# Questions and answers on a nanobody against UPF0235 protein OP8BY_0833

Which surface does the binder cover? The target is UPF0235 protein OP8BY_0833, from Bacteria. The patch in question joins the edge of a strand to the end of a helix and the loop that follows it. It mixes greasy side chains with charged ones, and some strand backbone is open to hydrogen bonding.

The binder is a nanobody, a single antibody domain that reaches its target mainly through three loops, CDR1, CDR2 and CDR3. Every structure, contact and binding effect described here is calculated, not measured at the bench, and whether any of these designs really binds is unknown.

Target sequence: MAKTILTVRVQPKASKREIVPITATEFRVRLTSAPEKGRANRELLELLSEHLDLPLSRLKIVRGEKSRVKLVEIS

Starting binder sequence: QVQLVESGGGLVQAGGSLRLSCAASESLSHMVMMGWFRQAPGPEREFVATIFLKNGYTYYRNSVKGRFTISRDNAKNTVYLQMNNMKPEDTAVYYCAARGLYISEDEENSTYWGQGTQVTVSS

Co-folded model of the target and the binder:
């Protein structure tokens, strides 16, 4: 089964949540959570799950867990 | 292949309104979002508005919030952009885009683009 990789630019501590495409393969995502303790990463995956209608178990940050630019794998 | 056809562009005076349409050639069941981008004279297309097809959530570029509304007609595989209170800086070629998220063996990027429709706002 082929896997899909999304590139996500994350801005935590934003006033509102936002997910918009930048290019064919990259999204800009603004999150309200603080970045520490994995809060922003958890919110990112929940937002993607909701907007793409995919269960969380199919989403994993595979690169950039501590970076504003992340790679999210869909399996 | 999905083909997207934009219509509704034209010349409008500042303060006026236009409604753009984007019709898809086939069912959008495998698409996760559709949206509008625009390109003025200059280096790059900029995001305008998007709608997520599964949950109906919409997002807008800050400069168009409150003036532009994206919507869709599920029965006709069509997405609309209602543009009100238009300004000269809205002048651009407007492109419809649709993005799929293939979970199959296909590795190709699933973003489809229309050929564009010119929108000109005179002052």
């Amino acid at each position: 089964m082929a896997k899909t990789i999304l590139t996500v630019r994350v801005q935590p501590k934003a006033s509102k949540r936002e997910i918009v495409p930048i290019t064919a393969t990259e999204f800009r995502v603004r999150l309200t959570s603080a970045p520490e303790k994995g809060r922003a990463n958890r919110e990112l995956l929940e937002l993607l799950s909701e907007h793409l209608d995919l269960p969380l178990s199919r989403l994993k940050i595979v690169r950039g867990e501590k970076s504003r630019v992340k790679l999210v794998e869909i399996s | 292949q999905v083909q997207l056809v934009e219509s509704g562009g034209g010349l409008v005076q500042a303060g006026g309104s236009l409604r753009l349409s984007c019709a898809a050639s086939e069912s959008l069941s495998h698409m996760v979002m559709m949206g509008w981008f625009r390109q003025a004279p200059g280096p790059e297309r900029e995001f305008v508005a998007t709608i997520f097809l599964k949950n109906g959530y919409t997002y807008y570029r800050n400069s168009v919030k409150g003036r532009f509304t994206i919507s869709r007609d599920n029965a006709k595989n069509t997405v609309y952009l209602q543009m009100n209170n238009m300004k000269p800086e809205d002048t651009a070629v407007y492109y419809c885009a649709a993005r799929g998220l293939y979970i199959s063996e296909d590795e190709e990027n699933s973003t489809y683009w229309g050929q564009g429709t010119q929108v000109t706002v005179s002052s």

Residues are numbered sequentially along each chain, not by an antibody scheme. On the target, the strand residues include Glu18, Ile19, Val20, Pro21 and Phe27, the helix residues Glu50, His51 and Leu52, and the loop residues Asp53, Leu54 and Pro55. Each trial changes the best design so far, which is replaced only when a trial is predicted to improve on it.

## Trial 1: Y59E/R99M/N109F

Tyr59 lies in CDR2 of the binder, and Arg99 and Asn109 in CDR3. The starting design has no reliable modelled pose, so their old contacts cannot be read. Should Y59E/R99M/N109F be considered a gain-of-binding variant?

Result: Yes, it is predicted to gain binding, and all three mutations carry forward. Glu59 now lies against target Glu18 and Val20, Met99 against Phe27, and Phe109 against Thr4 and Ile74, with a hydrogen bond from its backbone to Thr4. The two new greasy CDR3 side chains probably suit the greasy parts of this patch. Glu59 sits near a like charge, so its share is unclear.

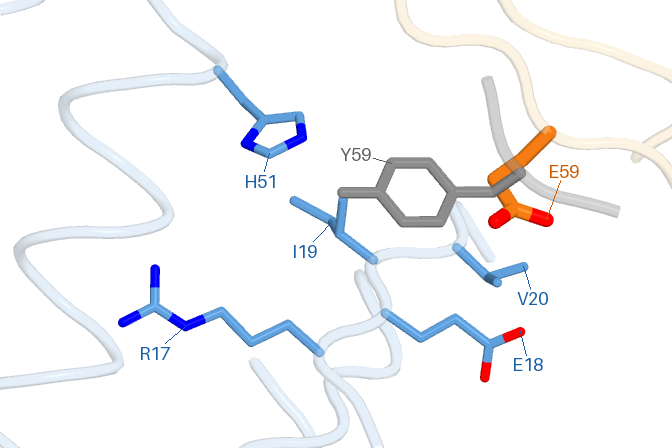
Close-up of Y59E, with the old side chain gray, the new one orange and target residues, including Glu18, Val20 and His51, blue. The close-ups each come from a single predicted structure, whose polar contacts are dashed; the description keeps to bonds found in a majority of the models.

## Trial 2: F109S

Phe109, in CDR3, covers target Thr4 and Ile74 and makes a backbone hydrogen bond to Thr4. Does swapping it for a small polar serine hurt the binder's binding?

Result: No, binding is predicted to be essentially unchanged, and the best design so far stays. Ser109 has no lasting contact with the target. Met99 now reaches Leu6, and the backbone of Leu101 hydrogen-bonds to Thr4, which may make up for the loss.

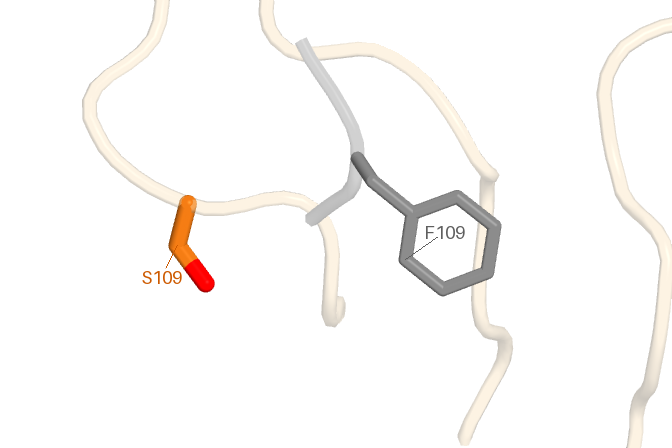
Close-up of F109S, with the old binder laid onto the new pose and no target residue near enough to draw.

## Trial 3: F52Y/K54N/E108A

In CDR2, Phe52 rests on target Ile19 and His51, and Lys54 lies along Asp53. In CDR3, Glu108 only grazes Ala2. For a short report, what is the expected effect of F52Y/K54N/E108A on binding?

Result: It is expected to diminish binding, so none of the three is kept. The variant has no dependable pose, and its new contacts are unknown. One plausible cost is the positive charge of Lys54, which suits the negative Asp53 and which asparagine lacks. The trial cannot say which mutation matters most.

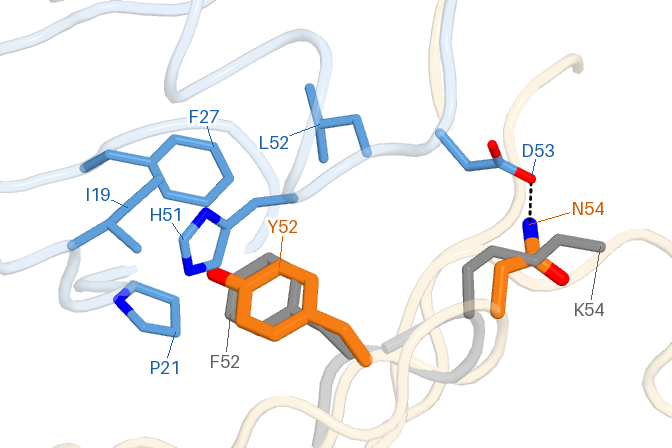
Close-up of F52Y and K54N, with target residues including Ile19, His51 and Asp53.

## Trial 4: M33V/K54H/Y57N

Met33, in CDR1, sits on target Pro21 and Phe27. In CDR2, Lys54 lies along Asp53, while Tyr57 rests on Ile19 and His51 and its side chain hydrogen-bonds to the backbone of Ile19. Could you give a verdict on M33V/K54H/Y57N: a help, a hindrance, or neither?

Result: A hindrance, and a large one by prediction; the best design so far is unchanged. No trustworthy pose emerges. Valine is shorter than methionine and asparagine lacks the aromatic ring of tyrosine, so greasy contact is probably lost, though the shares cannot be separated.

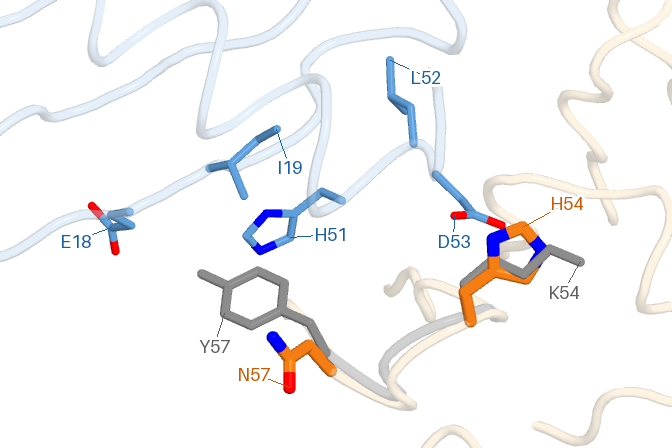
Close-up of Y57N and K54H, the variant laid onto the earlier design's pose, near target Ile19, His51 and Asp53.

## Trial 5: V32Y/F52R/F109E

Val32, in CDR1, rests on target Leu52. Phe52 covers Ile19 and His51, and Phe109 covers Thr4 and Ile74 while its backbone bonds to Thr4. Should V32Y/F52R/F109E be considered a gain-of-binding variant?

Result: No, it is predicted to lose binding heavily, and nothing carries forward. The model finds no settled pose. Two greasy aromatic residues become charged ones, which probably fit poorly against greasy neighbors such as Ile19 and Ile74.

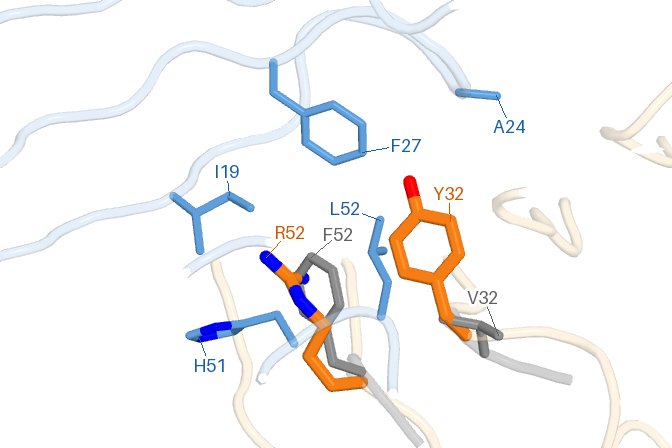
Close-up of F52R and V32Y, the variant laid onto the earlier design's pose, near target Ile19, His51 and Leu52.

## Trial 6: F52L/L101F/F109E

Phe52 rests on target Ile19 and His51. In CDR3, Leu101 only brushes Arg58, and Phe109 covers Thr4 and Ile74, with its backbone bonded to Thr4. Does F52L/L101F/F109E hurt the binder's binding?

Result: Yes, it is predicted to hurt binding severely, and the best design so far remains. No pose can be relied on. Leucine keeps position 52 greasy but removes its aromatic ring, and Glu109 puts a charge near Ile74; either could contribute.

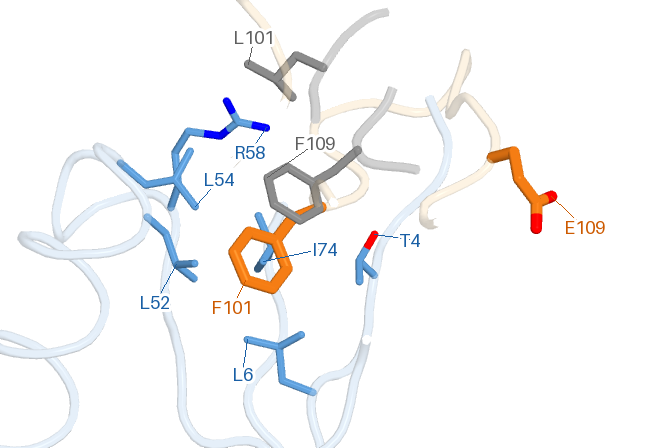
Close-up of L101F and F109E, the variant laid onto the earlier design's pose, near target Thr4, Arg58 and Ile74.

## Trial 7: M33A/F52R/E59Y

Met33 sits on target Pro21 and Phe27, and Phe52 on Ile19 and His51. Glu59, in CDR2, lies against Glu18 and Val20 despite sharing Glu18's charge. What is the expected effect of M33A/F52R/E59Y on binding, in brief?

Result: It is expected to diminish binding greatly, so all three mutations are dropped. The pose is uncertain, leaving no new contacts to describe. Alanine is much smaller than methionine and arginine is charged, so greasy cover is probably lost at both positions.

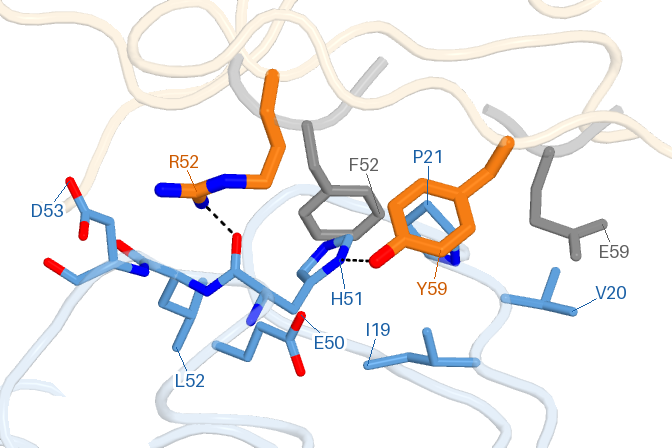
Close-up of F52R and E59Y, with target residues including Ile19, Val20 and His51.

## Trial 8: T50F/Y57P/F109Y

Thr50, in CDR2, rests on target Pro21. Tyr57 lies on Ile19 and His51 and hydrogen-bonds to the backbone of Ile19. Phe109 covers Thr4 and Ile74, and its backbone bonds to Thr4. Is T50F/Y57P/F109Y a help, a hindrance, or neither?

Result: A hindrance, predicted to be large, and the earlier design is retained. The model offers no firm pose. Phenylalanine is far bulkier than threonine, and proline has neither the ring nor the hydroxyl of tyrosine; these are likely, but unseparated, causes.

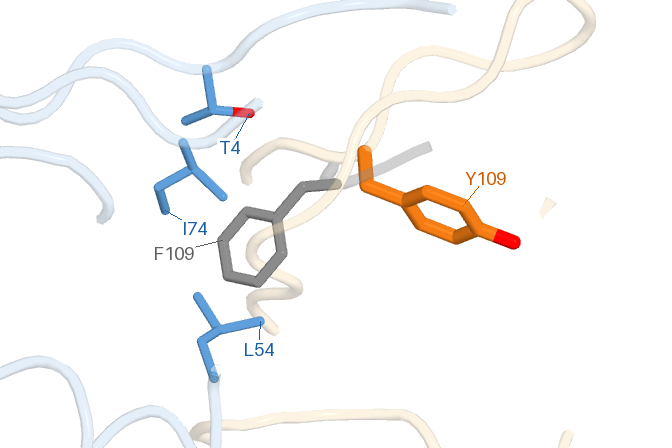
Close-up of F109Y, the variant laid onto the earlier design's pose, near target Thr4, Leu54 and Ile74.

## Trial 9: V32I/N55R/L101N

Val32 rests on target Leu52. Asn55, in CDR2, lightly touches Glu50 and His51, and Leu101 brushes Arg58. Should V32I/N55R/L101N be considered a gain-of-binding variant?

Result: No, it is predicted to lose binding, and the best design so far stands. With no clear pose, the contacts do not explain the loss. Arginine's positive charge might have been expected to suit Glu50, so charge alone is a poor guide here.

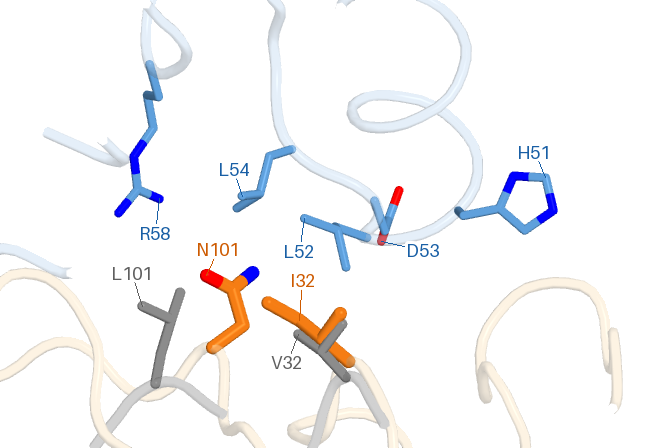
Close-up of V32I and L101N, with target residues including His51, Leu52 and Arg58.

## Trial 10: E59H

Glu59 lies against target Glu18 and Val20, with its negative charge close to that of Glu18. Does replacing it with histidine, alone, hurt binding?

Result: Yes, it is predicted to hurt binding badly, so Glu59 stays. The variant's pose is unreliable. Removing a like charge might seem helpful, so the listed contacts do not explain this result.

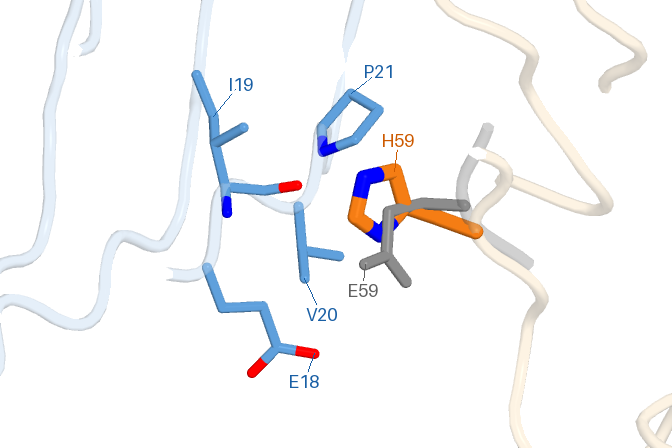
Close-up of E59H, with target residues Glu18, Ile19, Val20 and Pro21.

## Trial 11: F52N

Phe52 rests on target Ile19 and His51. This single mutation replaces its aromatic ring with a small polar side chain. What is the expected effect of F52N on binding?

Result: It is expected to diminish binding strongly, and Phe52 is kept. No believable pose is found for the variant. Because nothing else changes, the loss belongs to this position, probably because asparagine cannot replace the greasy, aromatic cover over Ile19 and His51.

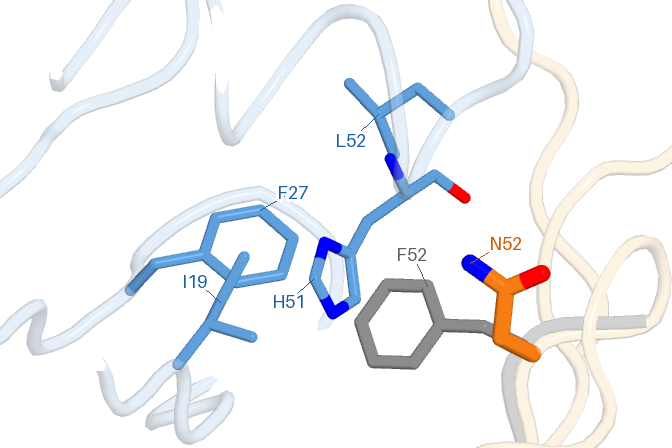
Close-up of F52N, the variant laid onto the earlier design's pose, near target Ile19, Phe27, His51 and Leu52.

## Trial 12: D106G/E107D/E108Q

These three CDR3 residues touch the target only lightly: Asp106 at Met1, Glu107 at Arg58 and Glu108 at Ala2. What is the verdict on D106G/E107D/E108Q: a help, a hindrance, or neither?

Result: Neither, really; predicted binding is about the same, and the mutations are not adopted. Asp107 gains a salt bridge with Arg58 and a backbone hydrogen bond to it, Gln108 grazes Met1, and Gly106 has no steady contact. The new salt bridge, a match of opposite charges, brings no visible net gain.

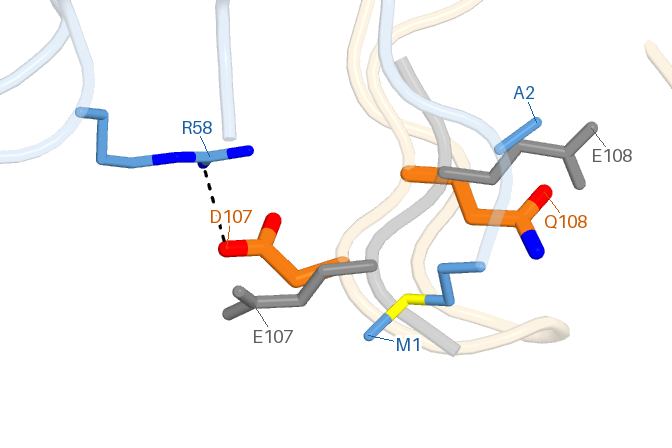
Close-up of E108Q and E107D, with target residues Met1, Ala2 and Arg58.

## Trial 13: M99R/F109E/S110Y

Met99 rests on target Phe27. Phe109 covers Thr4 and Ile74 and bonds to Thr4 through its backbone, while Ser110, also in CDR3, has no steady contact. Should M99R/F109E/S110Y be considered a gain-of-binding variant?

Result: No, it is predicted to lose a great deal of binding, and the best design so far holds. Its pose is not dependable. Arg99 and Glu109 bring charges where greasy side chains had met Phe27 and Ile74, a probable but shared cause.

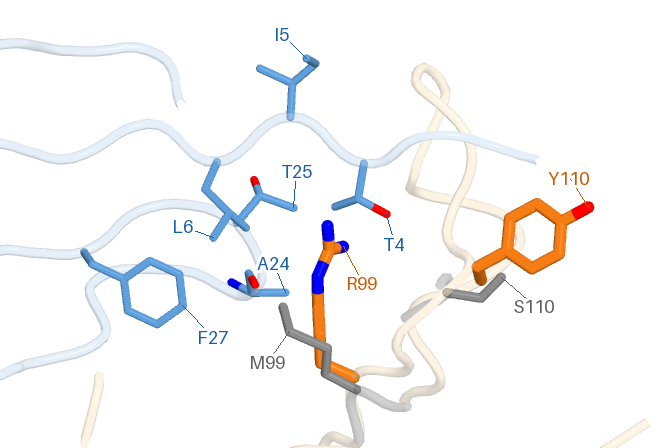
Close-up of M99R and S110Y, with target residues including Thr4, Ala24 and Phe27.

## Trial 14: M33V/Y57F/D106Y

Met33 sits on target Pro21 and Phe27. Tyr57 rests on Ile19 and His51, its side chain bonded to the backbone of Ile19, and Asp106 barely reaches Met1. Does M33V/Y57F/D106Y hurt the binder's binding?

Result: Yes, it is predicted to hurt binding severely, and no mutation is kept. The model gives no secure pose. Phenylalanine keeps the ring of Tyr57 but lacks the hydroxyl needed for its side-chain hydrogen bond, which may be part of the cost.

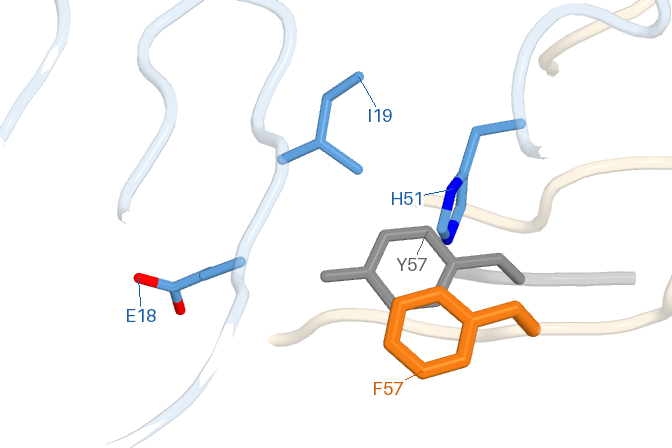
Close-up of Y57F, with target residues Glu18, Ile19 and His51.

## Trial 15: V32G

Val32, in CDR1, rests on target Leu52. Glycine would leave no side chain there. For the same short report, what is the expected effect of V32G on binding?

Result: It is expected to enhance binding, and Gly32 carries forward. Gly32 only skims His51 and Leu52, but Met33 now reaches Leu52, Met99 reaches Ala24, and the backbone of Glu107 bonds to Arg58. The smaller residue perhaps gives its neighbors room to settle closer.

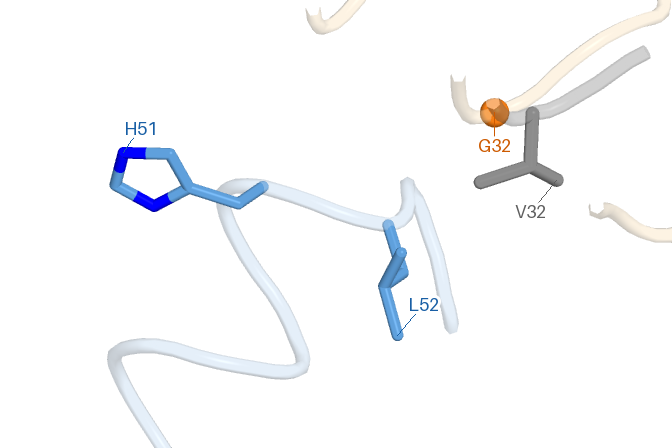
Close-up of V32G, with target residues His51 and Leu52.

## Trial 16: F52Y/Y57H/D106N

In the updated design, Phe52 covers target Ile19, His51 and Leu52, Tyr57 rests on Ile19 and His51, and Asp106 touches nothing steadily. Is F52Y/Y57H/D106N a help, a hindrance, or neither?

Result: A help, and a large one by prediction; all three mutations carry forward. Tyr52 keeps its predecessor's contacts and adds a side-chain hydrogen bond to the backbone of Ile19. His57 hydrogen-bonds to His51, and Asn55 now bonds to Glu50 and His51. Leu101 gains Pro55, while Met33 loses Phe27. The added polar contacts probably help, but the credit cannot be divided; Asn106 still has no steady contact.

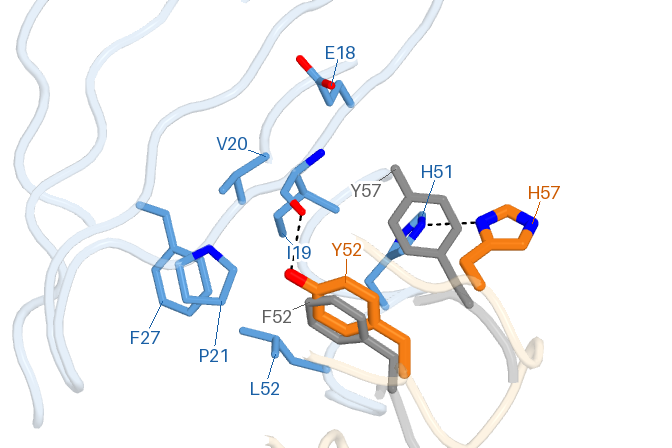
Close-up of F52Y and Y57H, with target residues including Ile19, His51 and Leu52.

## Trial 17: L101A

Leu101, in CDR3, now rests on target Leu54, Pro55 and Arg58. Should trimming it to alanine be considered a gain-of-binding variant?

Result: Yes, it is predicted to gain binding, and Ala101 carries forward. It only skims Leu54 and Arg58, and Tyr52 no longer rests on Leu52. The contacts therefore shrink while the prediction improves, and they do not explain why.

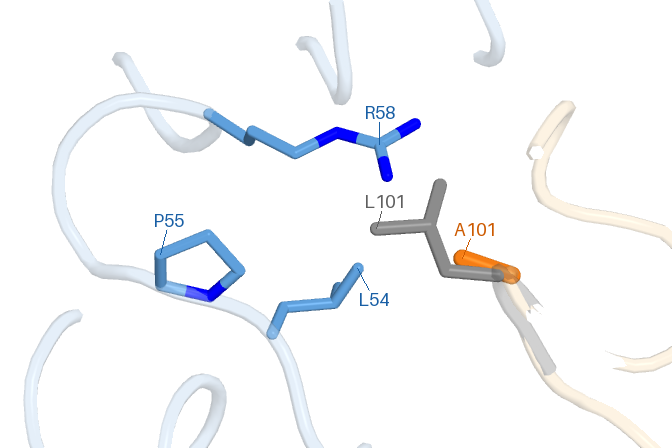
Close-up of L101A, with target residues Leu54, Pro55 and Arg58.

## Trial 18: G32K

Gly32 lightly touches target His51, Leu52 and Asp53. Lysine would add a long, positively charged side chain. Does G32K hurt the binder's binding?

Result: Yes, it is predicted to hurt binding severely, so Gly32 stays. Lys32 does rest on Leu52 and form a salt bridge with Asp53, but Asn55 loses its hydrogen bonds to Glu50 and His51. The bulk of lysine may disturb this crowded corner at a cost greater than the new charge pair repays.

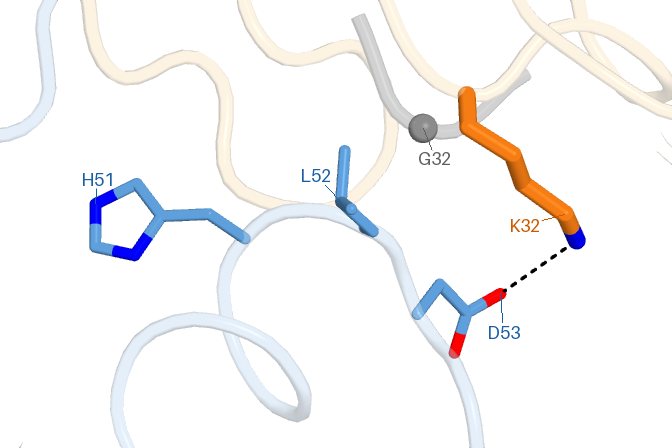
Close-up of G32K, with target residues His51, Leu52 and Asp53.

## Trial 19: Y52I

Tyr52 rests on target Ile19 and His51, and its side chain hydrogen-bonds to the backbone of Ile19. What is the expected effect of Y52I on binding?

Result: It is expected to diminish binding greatly, and Tyr52 is retained. Ile52 touches only His51. Phe37 loses Thr23, Asn55 loses its bond to His51, and His57 no longer rests on His51. Isoleucine is greasy but has neither ring nor hydroxyl, which probably accounts for much of the loss.

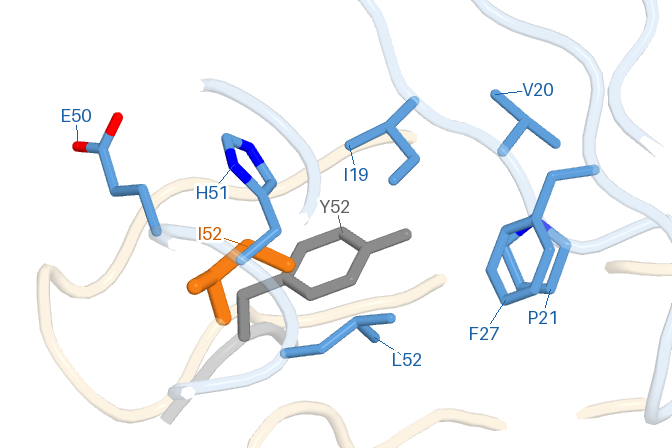
Close-up of Y52I, with target residues including Ile19, Glu50 and His51.

## Which design is best overall?

The best design is the one reached with L101A. It carries V32G, F52Y, Y57H, Y59E, R99M, L101A, D106N and N109F, and it is predicted to bind far better than the start, with a confident modelled interface.

Final binder sequence: QVQLVESGGGLVQAGGSLRLSCAASESLSHMGMMGWFRQAPGPEREFVATIYLKNGHTEYRNSVKGRFTISRDNAKNTVYLQMNNMKPEDTAVYYCAAMGAYISENEEFSTYWGQGTQVTVSS

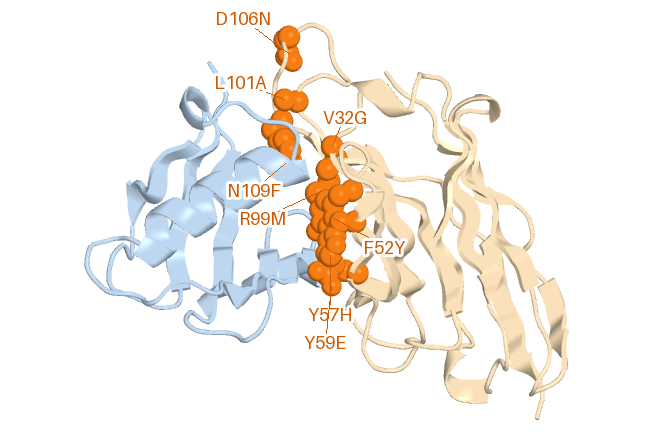
The whole final complex, target pale blue and binder pale orange, with the side chains that differ from the start as orange spheres.

## What does this target want from a binder?

The predictions favor a CDR2 that grips target Ile19 and His51. Position 52 wants an aromatic side chain: asparagine and isoleucine each fail alone. Tyrosine serves in the final design, though it appeared in one losing combination too. Position 57 does well as histidine beside His51, though that change was only tested with others. Asn55 bonds to Glu50 and His51, and Lys54 pairs with Asp53; replacements at both lost, but only in combinations. Glu59 is worth keeping, since histidine alone is predicted to be costly, even though the nearby Glu18 makes this hard to explain.

Around Pro21 and Phe27, greasy side chains are favored. Met33 and Met99 fill this role, with framework residues Phe37 and Phe47 adding cover near Pro21. Shorter residues at 33 and arginine at 99 appeared only in losing combinations.

Small residues suit two positions. Glycine at 32 is predicted to beat both valine and lysine, and alanine at 101 to beat leucine. Position 109 is more forgiving: phenylalanine covers Thr4 and Ile74, yet serine does about as well, while glutamate appeared only in losing combinations.

The main things to avoid are losing the aromatic ring at 52, adding bulk at 32, and chasing a single salt bridge. Those gained with Arg58 and Asp53 brought no predicted benefit overall.